# Editing a minibinder against Campylobacter acyl carrier protein

The target is acyl carrier protein from Campylobacter.

Target sequence: MQEITEILQSVRGDIDFTNATNLVSDGIITSFDILQIVMKLEEEFDIEIEPQYIEPENFNSAKAIKEMIEKLKNAN

Starting binder sequence: SDPRAIKRVEKEAKEFLKEIVPGDKEKQRQGVELFNNVVDVLKNGATEKKLEKIKKQPEETSDDPDKALHGLLKLAKMPLMAL

Structure prediction before any mutation:
């Protein structure tokens, strides 16, 4: 969780991601932010984020992002 | 990486762009350039200059810049090994 919030803050340092929700749904982060987040997450966790995961439900909070990463790490 | 798979995804990006900017071939061409830039940063890594260009290009390409970039991002992430 700590490493995920650090990655998110490296993209959007103006946002406190600890308890933020509806980040995509409320327009708080943009598709440009998501592009940067995807690149950083893939590098950090050595995963590939497939297109079906690039949806609001997976990026609306740090918790949602963590759950997505765990699912991708467990999918061989 | 299969160069033929990249060409097929580029074709899908062109079809997406025809849907979101119908009848405007110059904006469609600008959208293809944006797509190629997105593919480049995802494949080869980003620089500040490449990211700044990707940030600005959608506003020149579409009346709904965020939707345009979202669609092109998903297309750039399509599994290339499925072919």
């Amino acid at each position: 969780m700590q490493e995920i919030t650090e990655i998110l803050q490296s993209v959007r340092g103006d946002i406190d991601f600890t308890n933020a929700t509806n980040l995509v749904s409320d327009g708080i982060i943009t598709s440009f932010d998501i592009l940067q987040i995807v690149m950083k997450l893939e590098e950090e966790f050595d995963i590939e984020i497939e297109p079906q995961y690039i949806e609001p439900e997976n990026f609306n909070s740090a918790k949602a992002i963590k759950e997505m990463i765990e699912k991708l790490k467990n999918a061989n | 990486s299969d160069p033929r798979a990249i060409k097929r995804v580029e074709k899908e990006a062109k079809e997406f762009l025809k849907e979101i900017v119908p009848g405007d071939k110059e904006k469609q061409r600008q959208g293809v350039e944006l797509f190629n830039n997105v593919v480049d940063v995802l494949k080869n890594g980003a620089t500040e200059k490449k990211l700044e260009k990707i940030k600005k290009q959608p506003e020149e390409t579409s009346d709904d810049p965020d939707k345009a970039l979202h669609g092109l991002l998903k297309l750039a992430k399509m599994p290339l090994m499925a072919l």

All structures and outcomes described here are computed predictions, with no measurement behind them.

## Around the target's Ser31, Phe32 and Leu35

What does V41L, a slightly longer hydrophobic side chain in the binder's second helix, do to the starting design? It ranks far worse, and the start remains the running best. Val41 rests against the target's Leu35 and Met39, whereas the leucine variant cannot be placed on the target with confidence. Leucine adds a carbon and branches farther from the backbone, so the fit here may depend on shape as well as hydrophobicity.

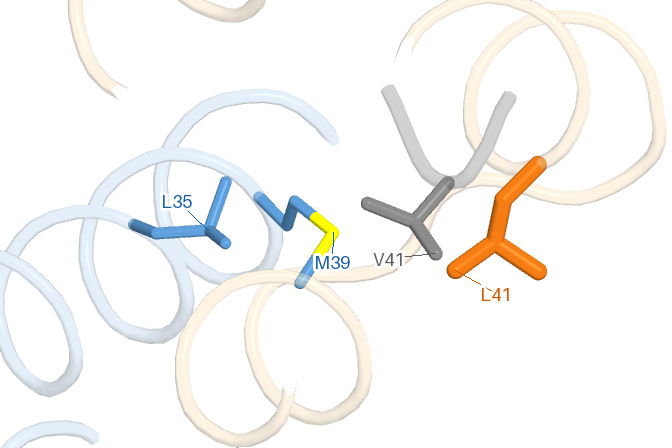
V41L laid onto the earlier design's pose, with the old side chain in gray, the new one in orange and the target's Leu35 and Met39 in blue. These views use one predicted model apiece and draw its polar contacts as dashes; the discussion ignores those that don't recur across predictions.

How does D66A, in the binder's fourth helix, fare? This step ranks far worse and is dropped. Asp66 sits against the target's Ser31 and forms hydrogen bonds with it, involving the backbones of both residues. With alanine, no reliable pose emerges. A methyl group cannot accept hydrogen bonds as a carboxylate does, so the edit probably removes a polar anchor.

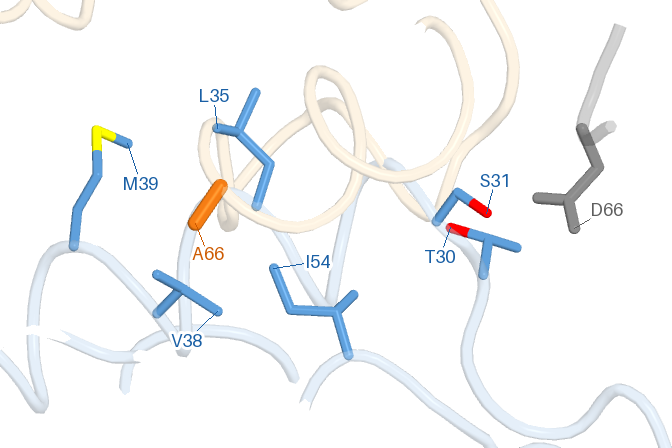
D66A laid onto the earlier pose, with target residues including Thr30, Ser31 and Leu35.

What if L51Q puts an amide in the binder's third helix? The design ranks far worse, so leucine stays. Leu51 lies against the target's Phe32 and Gln36, and the glutamine variant has no dependable placement. Leucine suits an aromatic neighbor, while an amide is costly to take out of water without hydrogen-bond partners, which may explain the result.

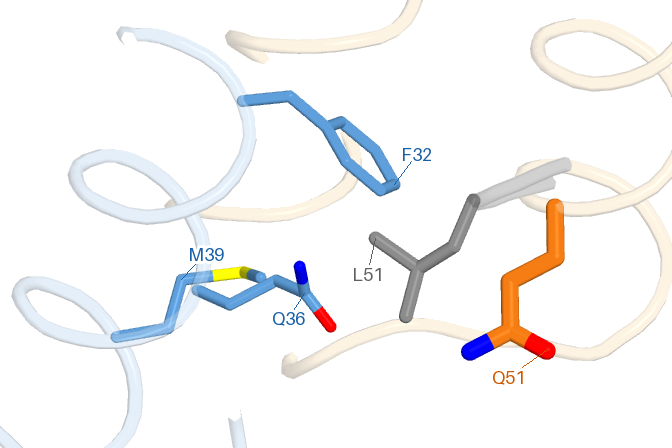
L51Q overlaid on the earlier pose, beside the target's Phe32, Gln36 and Met39.

What comes of V38Y, which brings an aromatic ring to the binder's second helix? It ranks far worse than the running best and is discarded. The binder's Val38 only grazes the target's Leu35, and with tyrosine the arrangement of the complex becomes uncertain. A light contact need not mean spare room: the ring may crowd the target or the binder's own helices.

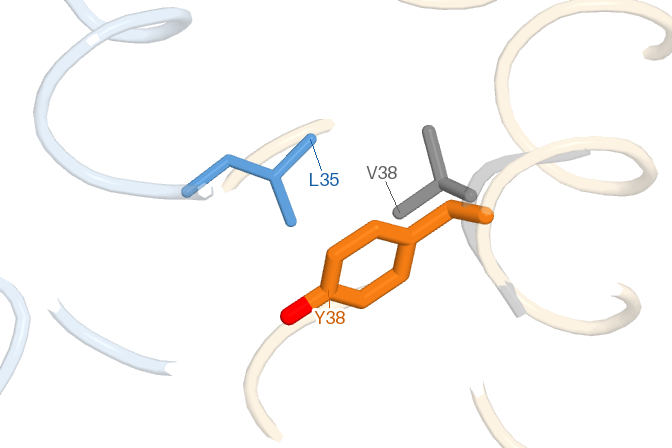
V38Y overlaid on the earlier pose, beside the target's Leu35.

One position along, what is the effect of trimming a side chain with V39A? The ranking is about the same, and the running best keeps valine. Neither residue makes a lasting contact with the target. Elsewhere, the binder's Leu51 loses touch with the target's Gln36, which suggests that this particular contact counts for little.

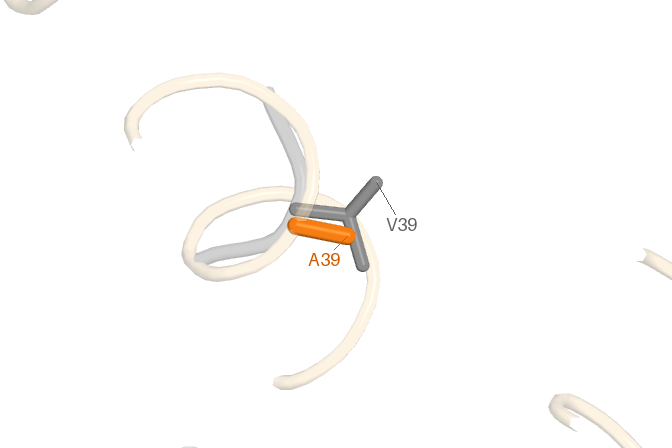
V39A, with no target residue close enough to be drawn.

How does the fourth helix respond to a positive charge from L69K? The variant ranks far worse and is set aside. The binder's Leu69 nestles against the target's Ser31 and Phe32, but with lysine the prediction settles on no convincing pose. Lysine's charged tip prefers water, so it is probably a poor substitute for a branched hydrocarbon beside the phenyl ring.

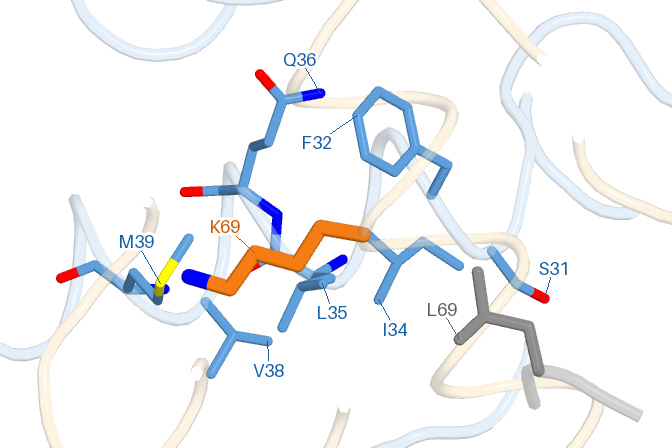
L69K laid onto the earlier pose, with target residues including Ser31, Phe32 and Leu35.

## The binder's framework and the loop beside the target's Met39

What happens when P79V replaces a proline in the binder's fourth helix? The step ranks far worse, leaving the running best unchanged. Pro79 has no steady contact with the target, yet the valine variant cannot be positioned reliably. The contacts do not explain this, though an effect on the local shape of the helix is possible.

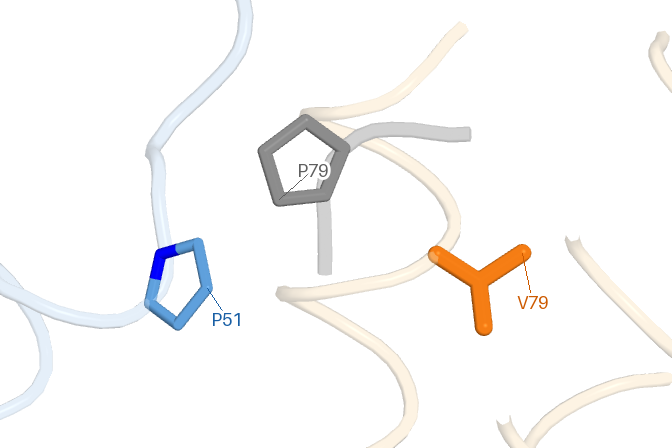
P79V laid onto the earlier pose, with the target's Pro51.

And A13V, which adds bulk in the binder's first helix? It ranks better and becomes the running best, so later steps carry Val13. Neither alanine nor valine steadily touches the target, and the only contact change is that the binder's Leu51 parts from the target's Gln36. Valine may fill space within the binder and steady its fold, but the interface offers no direct explanation.

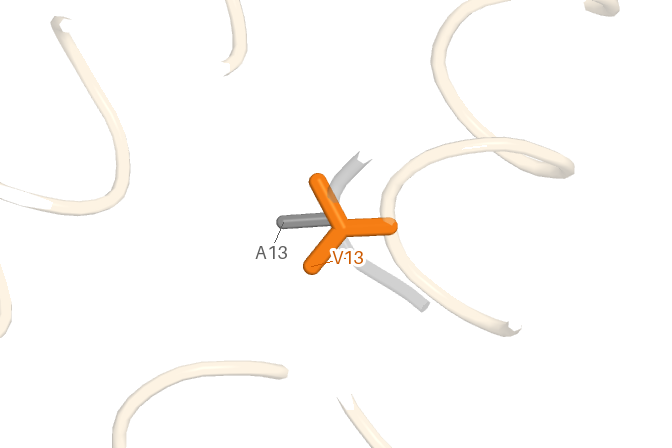
A13V, with no target residue near enough to show.

Where does A46S, adding a hydroxyl in the loop between the binder's second and third helices, leave the design? It ranks far worse, and alanine is retained. Ala46 touches the target's Met39, while the serine variant yields no trustworthy pose. Methionine is a largely nonpolar partner, so a hydroxyl may be poorly accommodated there, or it may change the loop's conformation.

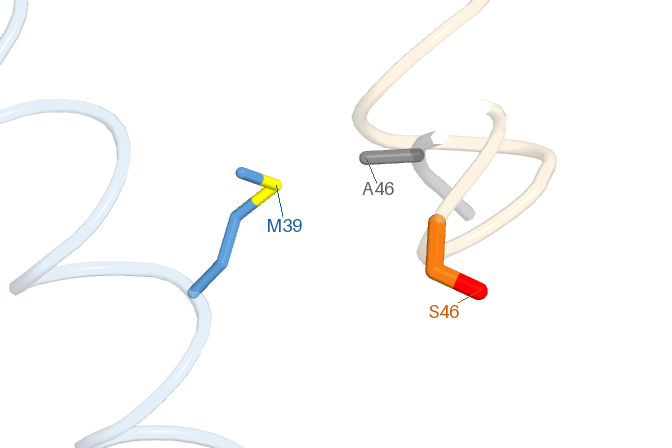
A46S overlaid on the earlier pose, beside the target's Met39.

## The contact face of the fourth helix

What follows when K74L exchanges a charged binder residue for a hydrophobic one? The result ranks far worse and is not kept. Lys74 lies along the target's Pro51 and Ile54 and forms a salt bridge with its Glu55. Leucine preserves the nonpolar contacts but loses the bridge, and the pose shifts. The binder's Asp66 no longer fits snugly against the target's Ser31, and the binder's Leu73 and Lys77 leave the target's Ile54. The charge pair may help hold the helix in register.

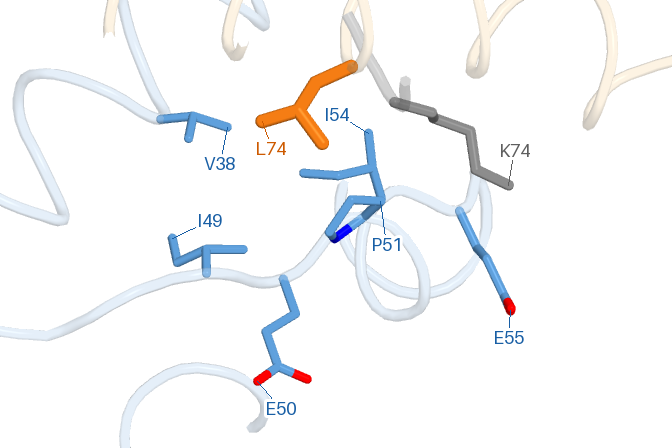
K74L, with target residues including Pro51, Ile54 and Glu55.

How does H70V compare, with a small branched side chain in place of the binder's imidazole ring? It ranks worse, so histidine stays. His70 contacts the target's Ile54, whereas valine meets the target's Ser31. The binder's Lys74 gains a hydrogen bond to the backbone of target Ile54, but binder Val41 and Leu42 lose the target's Leu35, and the backbone of binder Asp66 loses its hydrogen bond to Ser31. The ring may help seat the binder so that those more distant contacts can form.

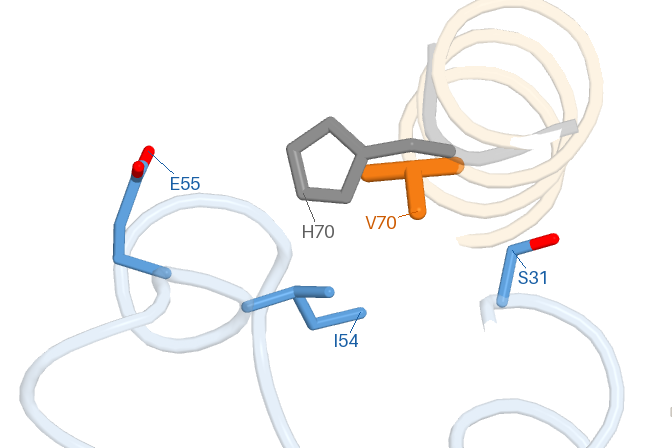
H70V, with the target's Ser31, Ile54 and Glu55.

What about K74M, which is closer to lysine in shape than leucine is? This edit also ranks far worse and is dropped. Where the binder's Lys74 reaches the target's Pro51, Ile54 and Glu55, methionine leaves the whole pose in doubt. Both replacements offer a nonpolar surface without a charge, which points to the salt bridge with Glu55 as the likely missing feature.

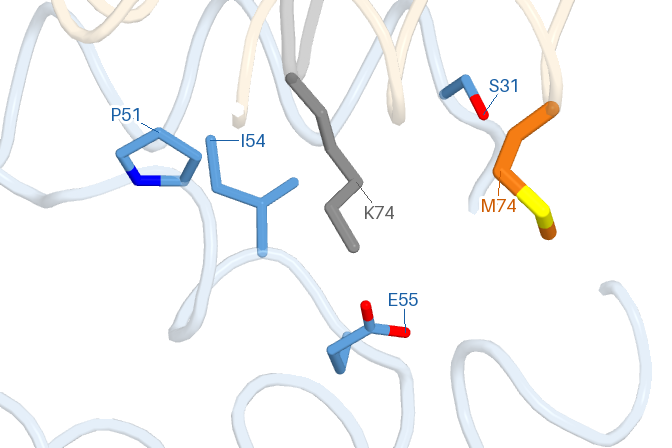
K74M laid onto the earlier pose, with the target's Ser31, Pro51, Ile54 and Glu55.

How does the small, uncharged side chain of L69T do? It ranks worse than the running best, which keeps leucine. Threonine still touches the target's Ser31 but loses Phe32, while the binder's Leu73 picks up the target's Ile34. Together with L69K, this suggests that the position needs a nonpolar side chain long enough to reach the aromatic ring.

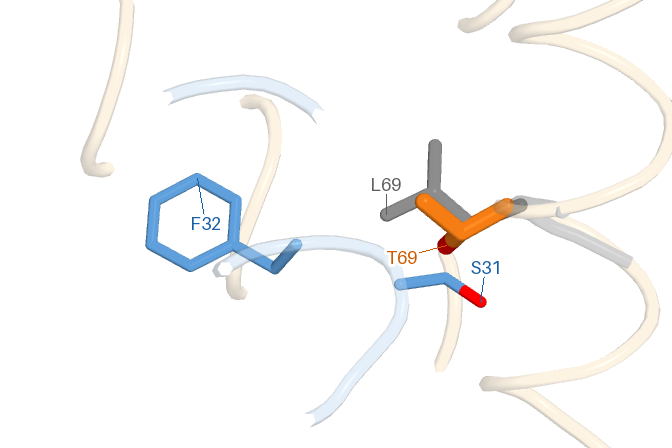
L69T, with the target's Ser31 and Phe32.

Farther along the helix, what does K77I bring? The design ranks far worse, and the edit is left behind. The binder's Lys77 forms a salt bridge with the target's Glu42 and leans on the target's Pro51 and Ile54. With isoleucine, no credible placement is found. Lysine supplies both a hydrocarbon stem and a charged tip, and the shorter, neutral residue probably cannot cover both roles.

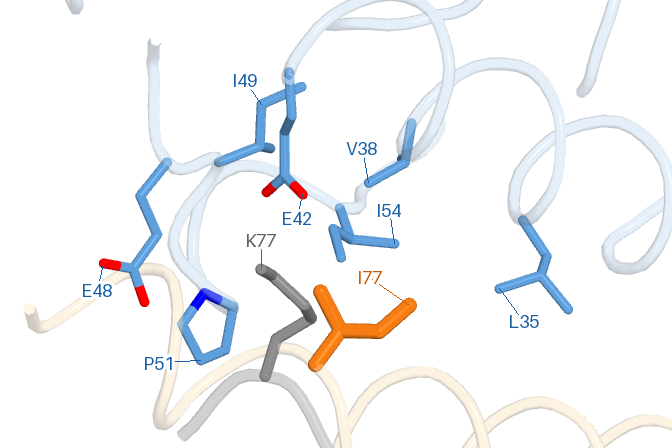
K77I overlaid on the earlier pose, with target residues including Glu42, Pro51 and Ile54.

## The third helix and the target's Phe32

What does reversing a binder charge with K55E do? It ranks far worse, and the running best stands. Lys55 lies against the target's Phe32 without forming a salt bridge to the target, and the glutamate variant's position is unresolved. Glutamate offers the ring less hydrocarbon, and its negative charge may be unwelcome near an aromatic face on an acidic protein.

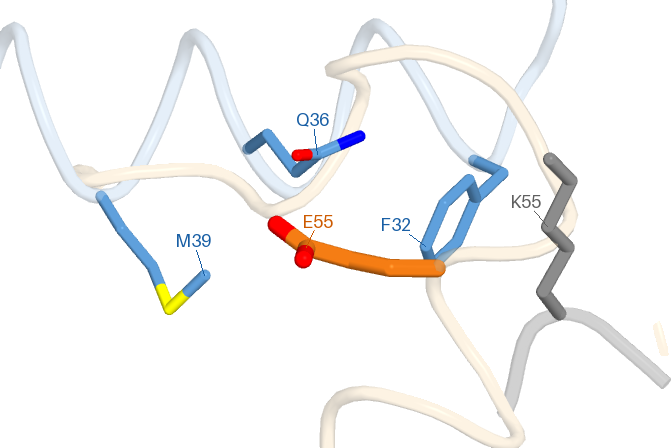
K55E laid onto the earlier pose, with the target's Phe32, Gln36 and Met39.

And if K55Y puts an aromatic ring at the same position? The step ranks worse, so lysine remains. Tyrosine keeps the contact with the target's Phe32, and the binder's Leu51 regains the target's Gln36, so the contacts alone do not account for the drop. Lysine's flexibility or positive charge may matter, since both replacements change those properties.

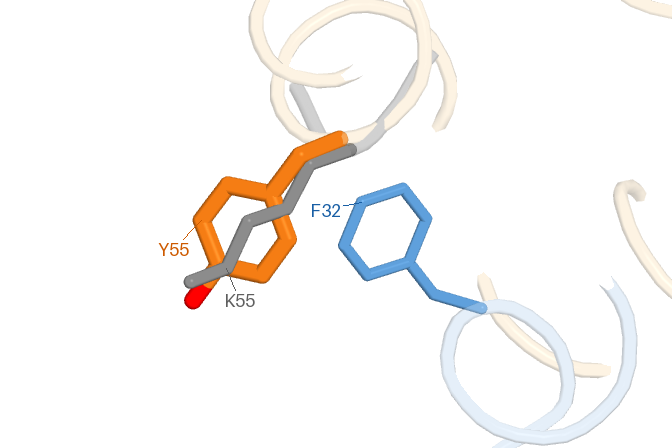
K55Y, with the target's Phe32.

## Binder positions bordering the interface

What is the result of A68L, a larger hydrophobic residue in the binder's fourth helix? It ranks better, and Leu68 joins Val13 in the running best. Position 68 has no persistent target contact before or after. The binder's Leu73 gains the target's Ile34, but that also happens with L69T, so it is a doubtful explanation by itself. Leucine may instead improve packing within the binder.

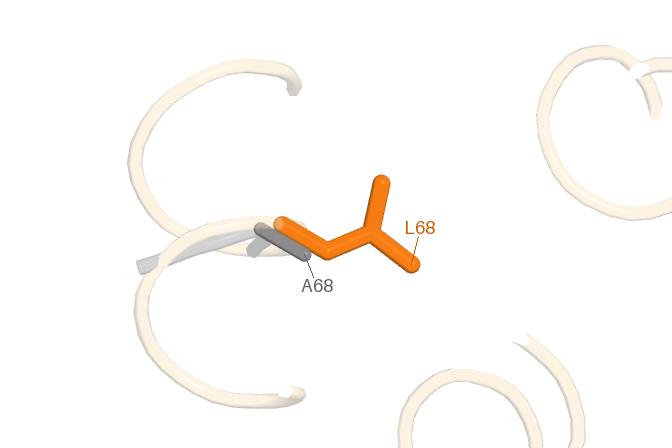
A68L, with no target residue close enough to appear.

How does P79Y fare, replacing the fourth helix's proline with an aromatic residue? The design ranks better and takes over as the running best. Like proline, Tyr79 makes no steady target contact, but its neighbors' contacts change. The binder's Lys77 gives up the target's Ile54 and gains a hydrogen bond to the backbone of target Ile49. Binder Met78 now meets target Pro51, and binder Met81 meets target Glu50. Removing proline cannot be the whole reason, given P79V. Tyrosine may reposition this end of the helix in a way that valine, branched close to the backbone, does not.

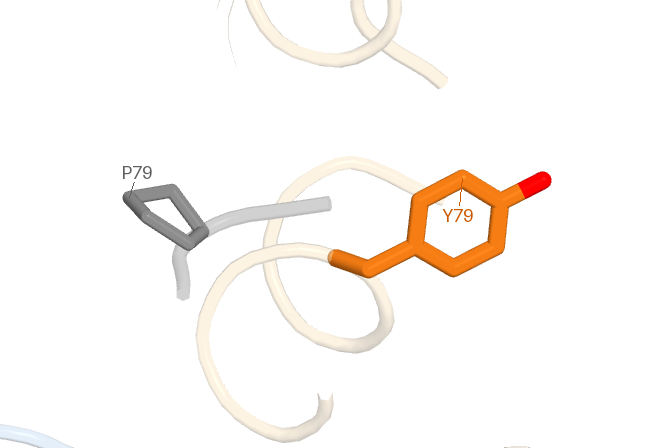
P79Y, with the old binder laid onto the new pose and no target residue close enough to be drawn.

What happens when V38E places a carboxylate in the binder's second helix? It ranks far worse and is not adopted. The binder's Val38 just brushes the target's Leu35, and the glutamate variant cannot be placed with any certainty. Since tyrosine also fares badly here, the site probably favors a compact, nonpolar residue, perhaps for the sake of the binder's own fold.

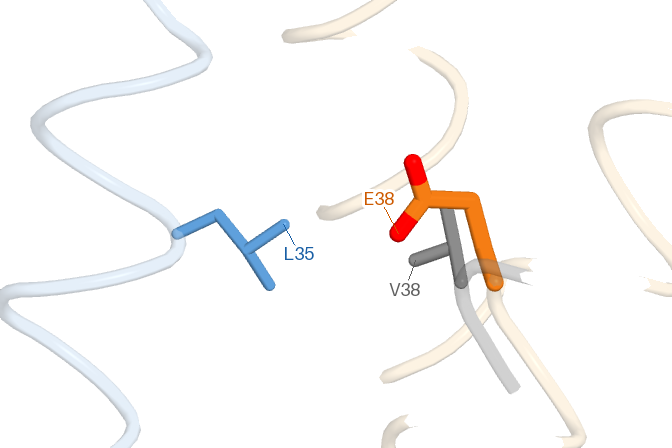
V38E overlaid on the earlier pose, beside the target's Leu35.

## The interface as a whole

The best design overall carries A13V, A68L and P79Y. It ranks far better than the start, and its interface is predicted with confidence.

Final binder sequence: SDPRAIKRVEKEVKEFLKEIVPGDKEKQRQGVELFNNVVDVLKNGATEKKLEKIKKQPEETSDDPDKLLHGLLKLAKMYLMAL

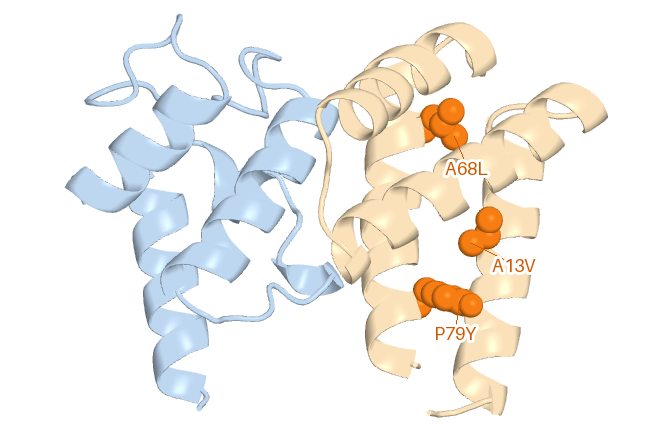
The whole final complex, with the target in pale blue, the binder in pale orange and the side chains that differ from the start as orange spheres.

The predictions favor a closely fitted nonpolar surface over the target's Phe32, Leu35 and Met39. On the binder, that means compact residues at Val41 and Ala46, and leucine-sized hydrophobic ones at Leu51 and Leu69. The binder's Leu42, Ile54 and Leu73 complete this surface, though no step tests them. Beside the target's Phe32, binder Lys55 is preferred to glutamate or tyrosine.

Around that patch, the predictions favor specific polar partners. The binder's Asp66 supplies hydrogen bonds to the target's Ser31, and the ring of binder His70 covers target Ile54. The long, positive side chains of binder Lys74 and Lys77 pair with the target's Glu55 and Glu42, respectively. The binder's Met78 and Met81 extend the interface over the target's Pro51, with Met81 also reaching its Glu50.

The edits to avoid, by these predictions, put polarity into the nonpolar patch, enlarge binder positions 38 or 41, shrink His70, or replace the binder's charged anchors with neutral residues. The favored edits leave the contacting side chains in place and add bulk at binder positions 13, 68 and 79, which have no steady target contact. Even there the choice of side chain matters, as position 79 ranks better with tyrosine and far worse with valine.